# Fitting a nanobody to a pseudomurein-binding protein

A glutamate sits on a helix of the pseudomurein-binding protein from *Methanosphaera*, an acidic side chain in a site rich in isoleucine. Our starting nanobody meets it with hydrogen bonds from its CDR2 loop.

Target: MKIKKEVKKELTKEEYSDFIKKVISINEKQKSMPSYVMIDDVKIYKNEYIEAIENVNKFILENGRHPETITIYVKRRRK

Starting nanobody: EVQLLESGGGLVQPGGSLRLSCAASGFSFSVLVMSWVRQAPGKGPEWVSGITGSGSATYYADSVKGRFTISRDNSKNTLYLQMNSLRAEDTAVYYCARLTYGLDYFKIDYRGQGTLVTVSS

The predicted pose of the binder on its target:
């Protein structure tokens, strides 16, 4: 039994592709990463979406295909 | 405008080394996965190596594992490929590529001229 992680959002392929494009677009327009993005009225903070993007990219690099879904977990800032 | 400019190729003997560079501009370099893709004469493109936006993870095709090292310097918007123990089968045009996200999941986008690596005695 694994320690329970708190799920923030589960995304389909279309949903996470759109969210990643949104992060990229904002970064290009304002020359900085957004502190959060909204997905269906849920705030996804920078440390959460960076981890999600890195996990998608690792999956692609490892498997040669993109994941069908991803899960964004609640993350708390480490001290 | 998105630009990718490869350099560092040349003629080298088997067992030799080369370091390729890719100068990037016009996009969110530090966010995107970057890769090297190569195309040997008469063959289709072959993915060589990839690196996450932060550089936290690197990946290699089996044919180059242990011989090639991918790296990036996000402060200089530059991608690198250190190629050691080169073999004749490494002869190819090498392209710097970025991963972009579209309706087709993701795409490997390479648009530079490439840099030719020739490994011959």
């Amino acid at each position: 039994m694994k320690i329970k992680k708190e799920v923030k959002k589960e995304l389909t392929k279309e949903e996470y592709s759109d969210f990643i494009k949104k992060v990229i677009s904002i970064n290009e327009k304002q020359k900085s990463m957004p502190s959060y993005v909204m997905i269906d009225d849920v705030k996804i903070y920078k440390n959460e979406y960076i981890e999600a993007i890195e996990n998608v990219n690792k999956f692609i690099l490892e498997n040669g295909r993109h994941p069908e879904t991803i899960t964004i977990y609640v993350k708390r800032r480490r001290k | 405008e998105v630009q990718l400019l490869e350099s560092g190729g040349g003629l080298v003997q088997p067992g030799g080394s080369l370091r390729l560079s890719c100068a990037a501009s016009g996009f969110s370099f530090s966010v995107l996965v970057m890769s090297w893709v190569r195309q040997a004469p008469g063959k289709g493109p072959e993915w060589v190596s990839g690196i996450t936006g932060s550089g936290s993870a690197t990946y290699y095709a089996d044919s180059v594992k242990g011989r090639f090292t991918i790296s990036r310097d996000n402060s200089k918007n530059t991608l690198y490929l250190q190629m050691n123990s080169l073999r004749a089968e490494d002869t190819a045009v090498y392209y710097c590529a970025r991963l972009t996200y579209g309706l087709d999941y993701f795409k490997i986008d390479y648009r530079g001229q490439g840099t030719l690596v020739t490994v011959s005695s």

Every structure and binding outcome here is predicted by computer, not measured at the bench. Residues are numbered sequentially along each chain, without an antibody scheme. Each candidate makes replacements in the best nanobody so far, the incumbent, and is judged against it.

## 1. Phenylalanine in place of Tyr105

The binder's Tyr105, in CDR3, rests against the target's His66. The model says phenylalanine leaves binding about the same, so the starting design stays. The new ring only grazes His66, and the missing hydroxyl seems to matter little.

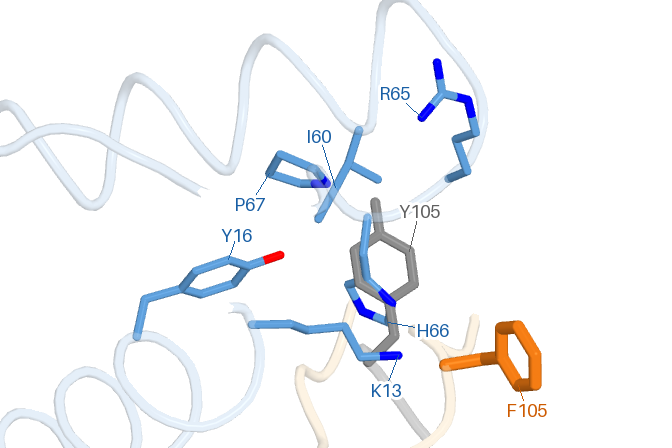
Phenylalanine (orange) in place of Tyr105 (gray), with target residues in blue, including Ile60 and His66. These views use one predicted model apiece and draw its polar contacts as dashes; the discussion ignores those that don't recur across predictions.

## 2. Methionine in place of Tyr105

This replacement trades the same ring beside the target's His66 for a flexible chain. If methionine is introduced, predicted binding stays about level, and tyrosine remains. Methionine hardly reaches His66, suggesting that an aromatic ring here contributes little.

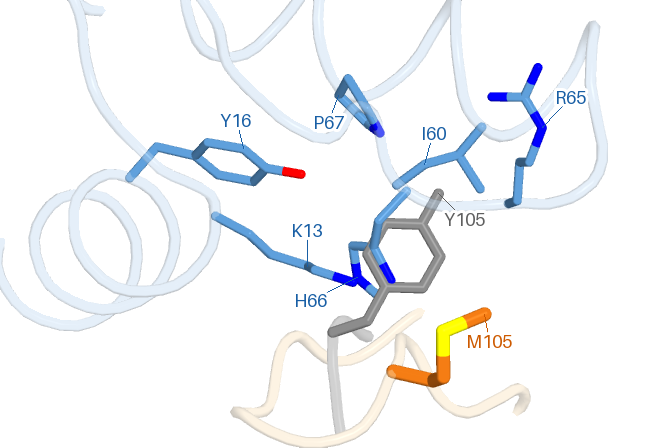
Methionine in place of Tyr105, shown with the target's Tyr16, Ile60 and His66.

## 3. Leucine in place of Val31

Val31, in CDR1, lies against the target's Ile24 and Met33. The leucine variant is predicted to gain affinity and becomes the incumbent. Leucine keeps both partners, while the binder's Tyr101 picks up the target's Ile60. The longer side chain probably fills this hydrophobic patch better.

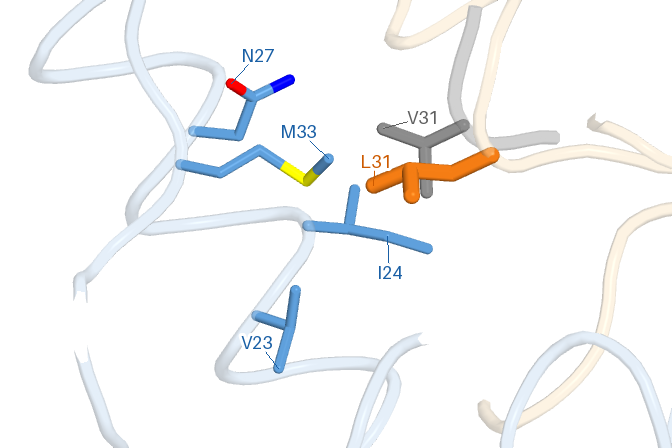
Leucine in place of Val31, with the target's Ile24 and Met33.

## 4. Methionine in place of Gly102

Gly102, in CDR3, skims the target's Ser17 and His66. With methionine there, computed affinity stays about where it was, so glycine is kept. Methionine merely brushes His66, and the binder's Tyr101 loses the target's Ile60. The added side chain apparently finds little to hold.

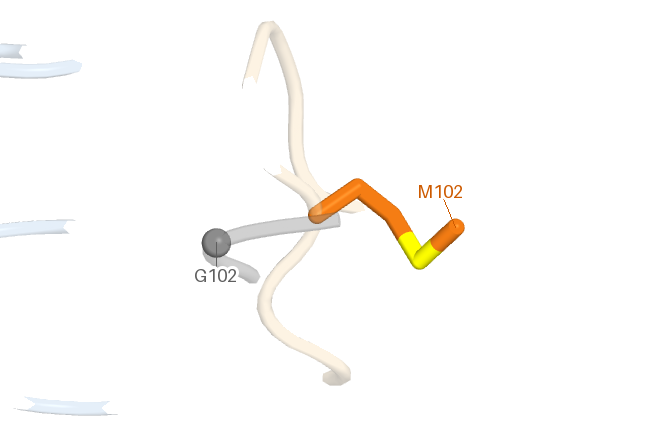
Methionine in place of Gly102, with the old binder overlaid on the new pose and no target residue near enough to draw.

## 5. Prolines in place of Ser28 and Leu31

In CDR1, Ser28 hydrogen-bonds to the target's Asn27 and Glu28, while Leu31 covers its Ile24 and Met33. The predicted verdict on the double proline: a severely impaired binder, which is set aside. The model cannot place it on the target with confidence. Proline restricts the backbone and lacks an amide hydrogen, so either replacement could distort the loop.

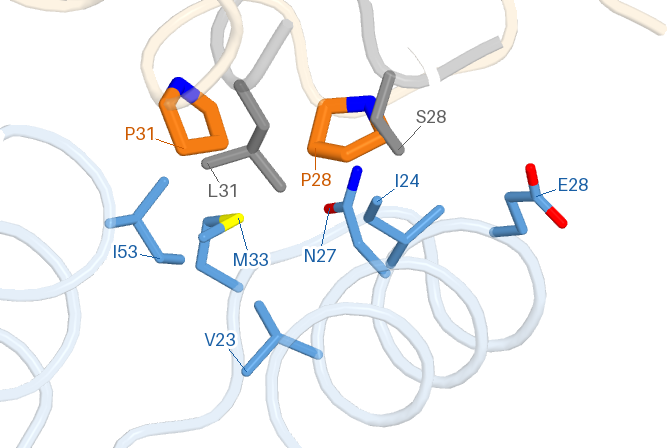
Prolines in place of Ser28 and Leu31, with the target's Ile24, Asn27, Glu28 and Met33.

## 6. Isoleucine in place of Ser30, glycine in place of Tyr105

Ser30, in CDR1, has no lasting target contact, and Tyr105 now only grazes the target's His66. The model says the pair strengthens the interface, and both carry forward.

Ile30 brushes the target's Met33, and Gly105 makes a backbone hydrogen bond to its His66. The binder's Leu32 gains the target's Ile24 as Leu31 loses it. The target's Glu28 trades its bonds to Ser28 for a salt bridge with the binder's Arg98, and its Glu54 gains a backbone bond from Ser56. Glycine may let CDR3 settle closer, but neither replacement can be credited alone.

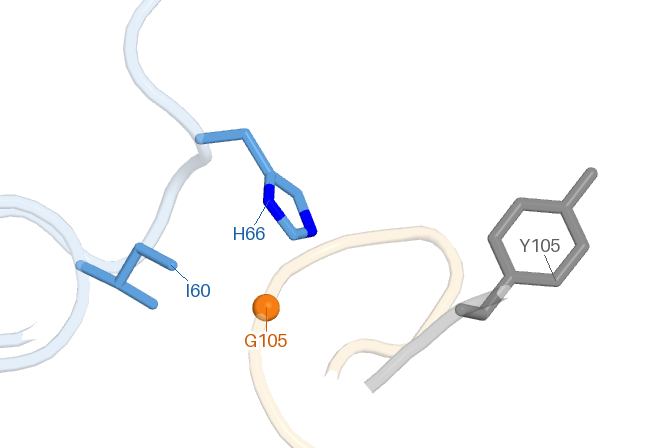
Glycine in place of Tyr105, with the old binder overlaid on the new pose beside the target's Ile60 and His66.

## 7. Serine in place of Thr52, leucine in place of Ser54

Both old CDR2 residues hydrogen-bond to the target's Glu54, and Thr52 also touches its Asn57, Lys58 and Leu61. This variant is predicted to gain affinity and takes over as incumbent. Ser52 and the backbone of Leu54 still bond to the glutamate, while the leucine side chain lies against it and the target's Ile50. Extra hydrophobic contact around preserved bonds may explain the gain, though the two effects cannot be separated.

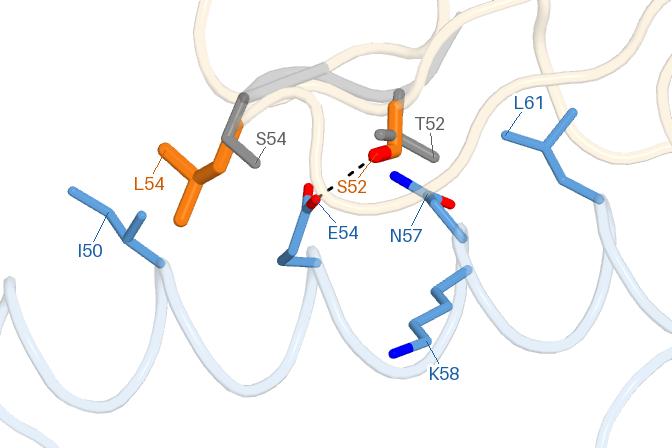
Serine in place of Thr52 and leucine in place of Ser54, with the target's Ile50 and Glu54.

## 8. Asparagine in place of Gly105

Gly105 holds the target's His66 through a backbone hydrogen bond. With asparagine, affinity is expected to decrease, so glycine stays. The bond disappears, and although the binder's Phe106 reaches His66, its Ile30, Leu31 and Ala57 all lose contacts. A side chain here may prevent the backbone's close approach.

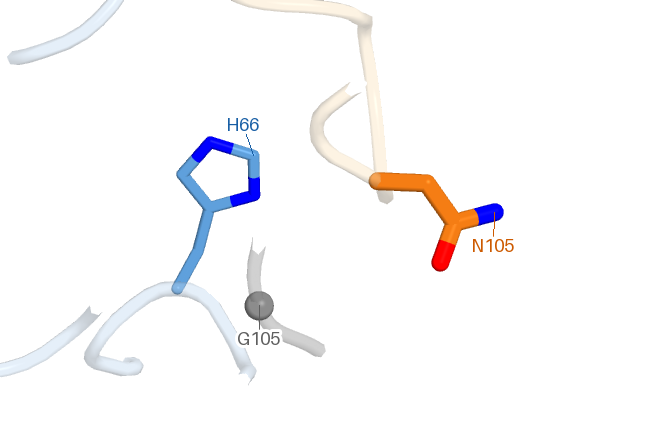
Asparagine in place of Gly105, with the old binder overlaid on the new pose beside the target's His66.

## 9. Tyrosine in place of Ser52, glutamine in place of Ala57

In CDR2, Ser52 bonds to the target's Glu54, and Ala57 nestles against its Lys58, Leu61 and Glu62. The computed verdict: a far poorer binder, leaving the incumbent standing. No reliable pose emerges. Either larger side chain, or both, might crowd the helix.

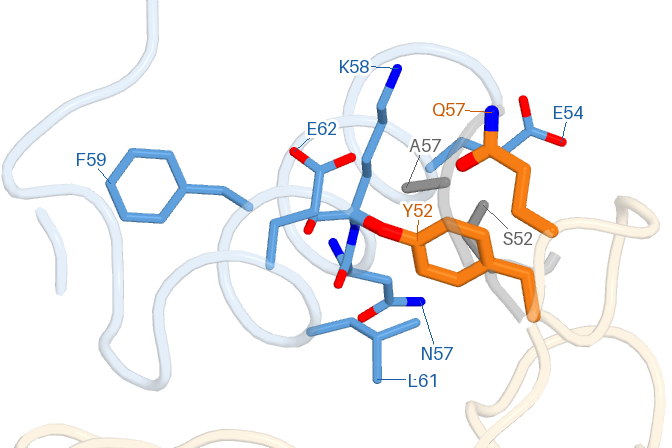
Tyrosine in place of Ser52 and glutamine in place of Ala57, with the target's Glu54, Lys58 and Leu61.

## 10. Tryptophan in place of Ser28

Ser28 now hydrogen-bonds only to the target's Asn27. The model says tryptophan leaves binding strength about unchanged, and it is not adopted. It still bonds to Asn27 and spreads over the target's Ile26, Ser32, Met33 and Pro34, while the binder's Leu31 loses a backbone bond to the target's Asn57. The contacts do not explain why the broader footprint brings no gain.

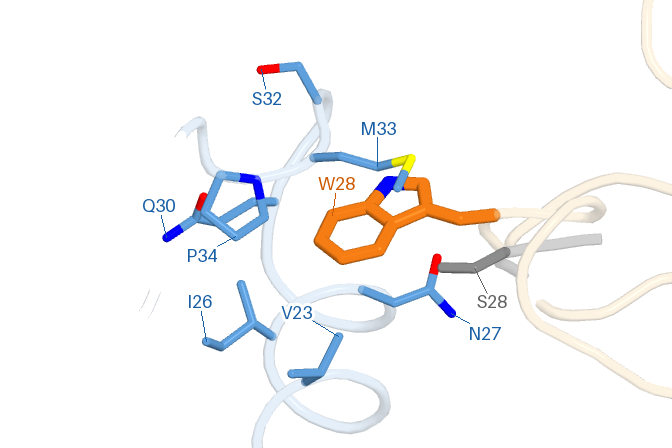
Tryptophan in place of Ser28, with the target's Ile26, Asn27, Met33 and Pro34.

## 11. Tyrosine in place of Leu103

Leu103, in CDR3, makes glancing contact with the target's His66. If tyrosine goes in, modelled binding stays about the same, and leucine is retained. Tyrosine only skims the target's Lys13 and His66, so this side chain probably lies at the fringe of the interface.

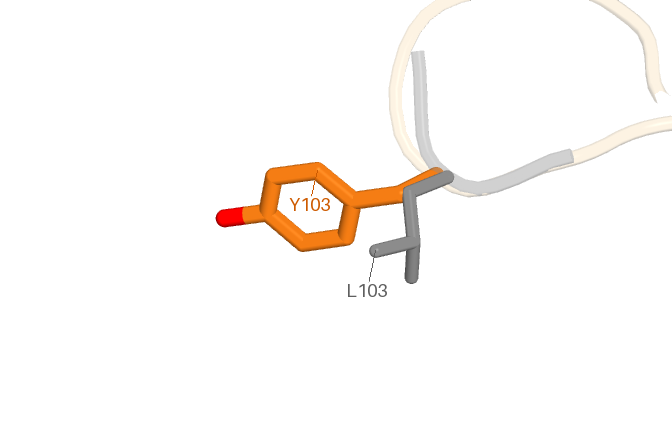
Tyrosine in place of Leu103, with no target residue close enough to show.

## 12. Histidine in place of Phe106

Phe106, in CDR3, presses on the target's Asn57, Ile60 and Leu61. The histidine variant is predicted to lose affinity and is dropped. Histidine keeps Ile60 and gains contact and a backbone bond with the target's His66, but leaves Asn57 and Leu61. Packing also shifts in CDR1 and CDR2. A smaller, polar ring likely suits this greasy stretch of helix less well.

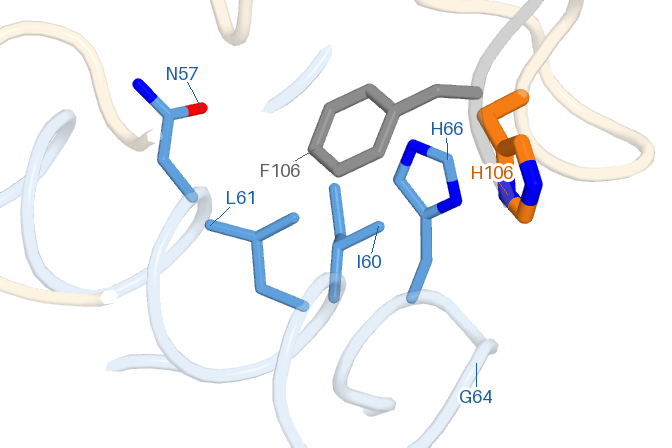
Histidine in place of Phe106, with the target's Asn57, Ile60, Leu61 and His66.

## 13. Tryptophan in place of Ser56

Ser56, in CDR2, grips the target's Glu54 with both hydroxyl and backbone. With tryptophan, predicted affinity falls steeply, so serine stays. The ring lies on the target's Glu51 and Glu54 and the backbone bond survives, but the side-chain bond is gone. The binder's Tyr101 and Phe106 also lose helix contacts. Bulk seems a poor substitute for a hydroxyl beside a carboxylate.

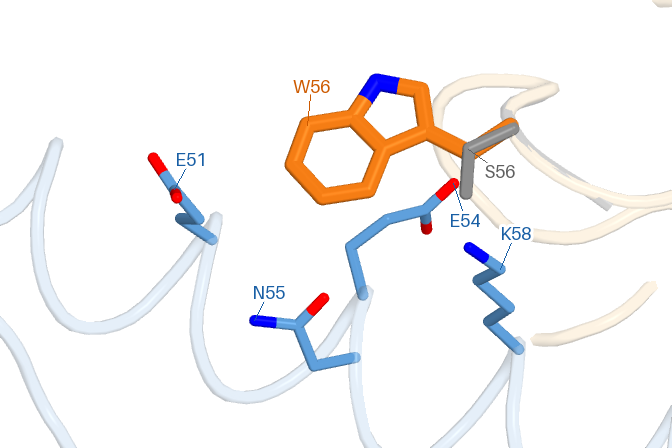
Tryptophan in place of Ser56, with the target's Glu51, Glu54 and Lys58.

## 14. Alanine in place of Ser28

This replacement removes the hydroxyl that bonds to the target's Asn27. If alanine is introduced, binding is predicted to improve, making it the incumbent. Ala28 sits against the target's Asn27 and Met33, although Leu31 loses its backbone bond to the target's Asn57. A compact nonpolar group may suit Met33 without the cost of accommodating tryptophan.

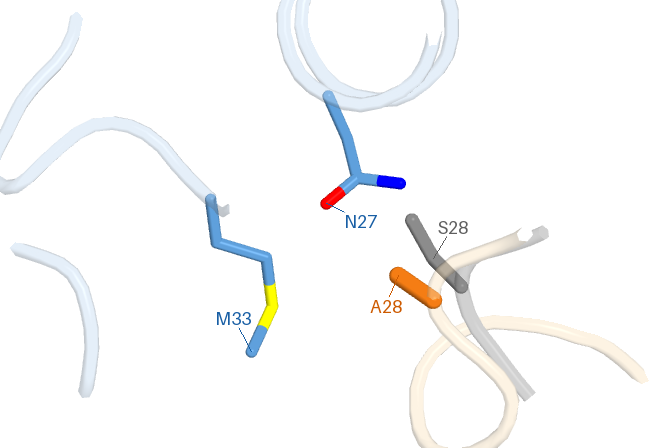
Alanine in place of Ser28, with the target's Asn27 and Met33.

## 15. Serines in place of Ala28 and Leu31

Ala28 touches the target's Asn27 and Met33, and Leu31 now meets its Met33, Tyr49 and Ile50. The modelled verdict: a much weaker binder, so neither serine is kept.

Ser28 touches the target's Ser32 and Ser31 its Ile53, with backbone bonds to its Asn27 and Asn57 respectively, but both abandon Met33. The binder's Asp109 also comes near the target's like-charged Glu28. Undoing the alanine probably explains part of the drop, and losing leucine's hydrophobic cover may deepen it.

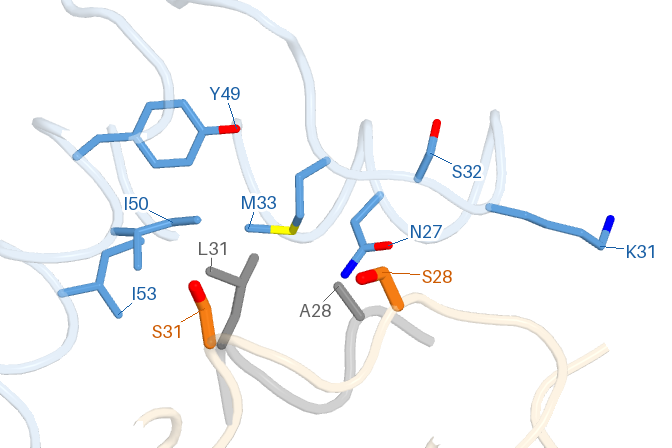
Serines in place of Ala28 and Leu31, with the target's Asn27, Met33, Tyr49 and Ile50.

## 16. Phenylalanine in place of Leu32

Leu32, in CDR1, leans on the target's Ile24. The model says phenylalanine strengthens the interface, and it is kept. The ring holds Ile24, while the binder's Ile30 and Tyr101 gain packing against the target's Ile50 and Asn57. Ala28 slips off the target's Asn27, and Arg98 loses its salt bridge. Better hydrophobic packing plausibly outweighs those losses.

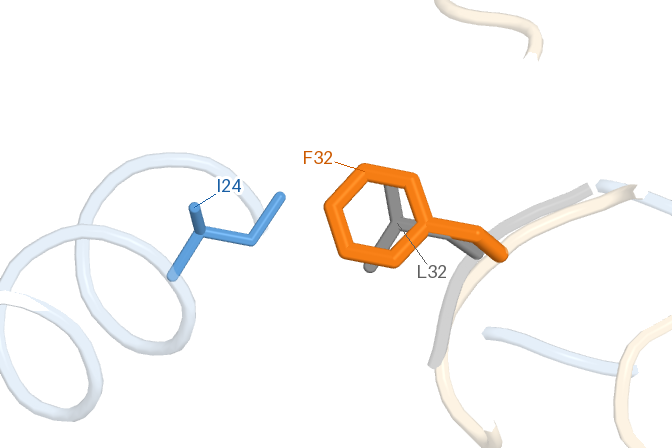
Phenylalanine in place of Leu32, with the target's Ile24.

## What this target wants

Candidate 16 is the best of the series, predicted to bind far better than the start, with a confidently modelled interface. It carries Ala28, Ile30, Leu31, Phe32, Ser52, Leu54 and Gly105.

Final nanobody: EVQLLESGGGLVQPGGSLRLSCAASGFAFILFVMSWVRQAPGKGPEWVSGISGLGSATYYADSVKGRFTISRDNSKNTLYLQMNSLRAEDTAVYYCARLTYGLDGFKIDYRGQGTLVTVSS

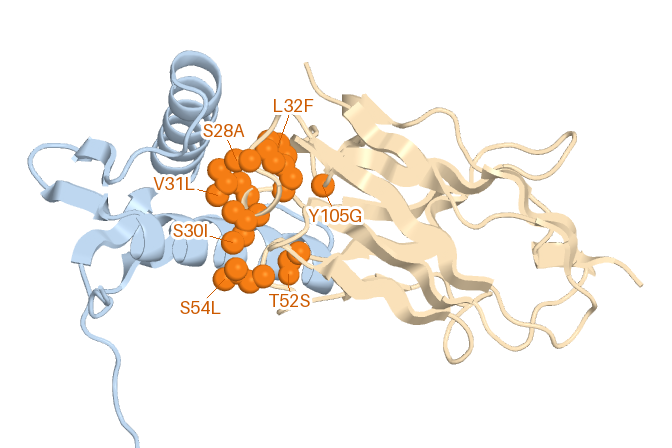
The final complex, with the target pale blue, the binder pale orange and side chains that differ from the start as orange spheres.

Around the target's Glu54, the predictions favor small hydroxyl side chains at binder positions 52 and 56, supported by backbone hydrogen bonds from 53 through 56. The best design flanks these with Leu54 on the target's Ile50 and a small Ala57 against its Lys58 and Leu61.

In CDR1, they favor nonpolar residues facing the target's Ile24, Met33 and Ile50: alanine at 28, leucine at 31 and phenylalanine at 32, with Ile30 supported only as part of a pair.

In CDR3, the favored arrangement lays Tyr101 and Phe106 over the target's Asn57 and Ile60, while the backbone at 102, 104 and glycine 105 bonds to its His66. The larger side chains tried at 102 and 103 add no predicted benefit.

The predictions argue against tryptophan at 56, asparagine at 105 and histidine at 106. They also disfavor paired prolines or serines at 28 and 31, and enlarging 52 and 57 together.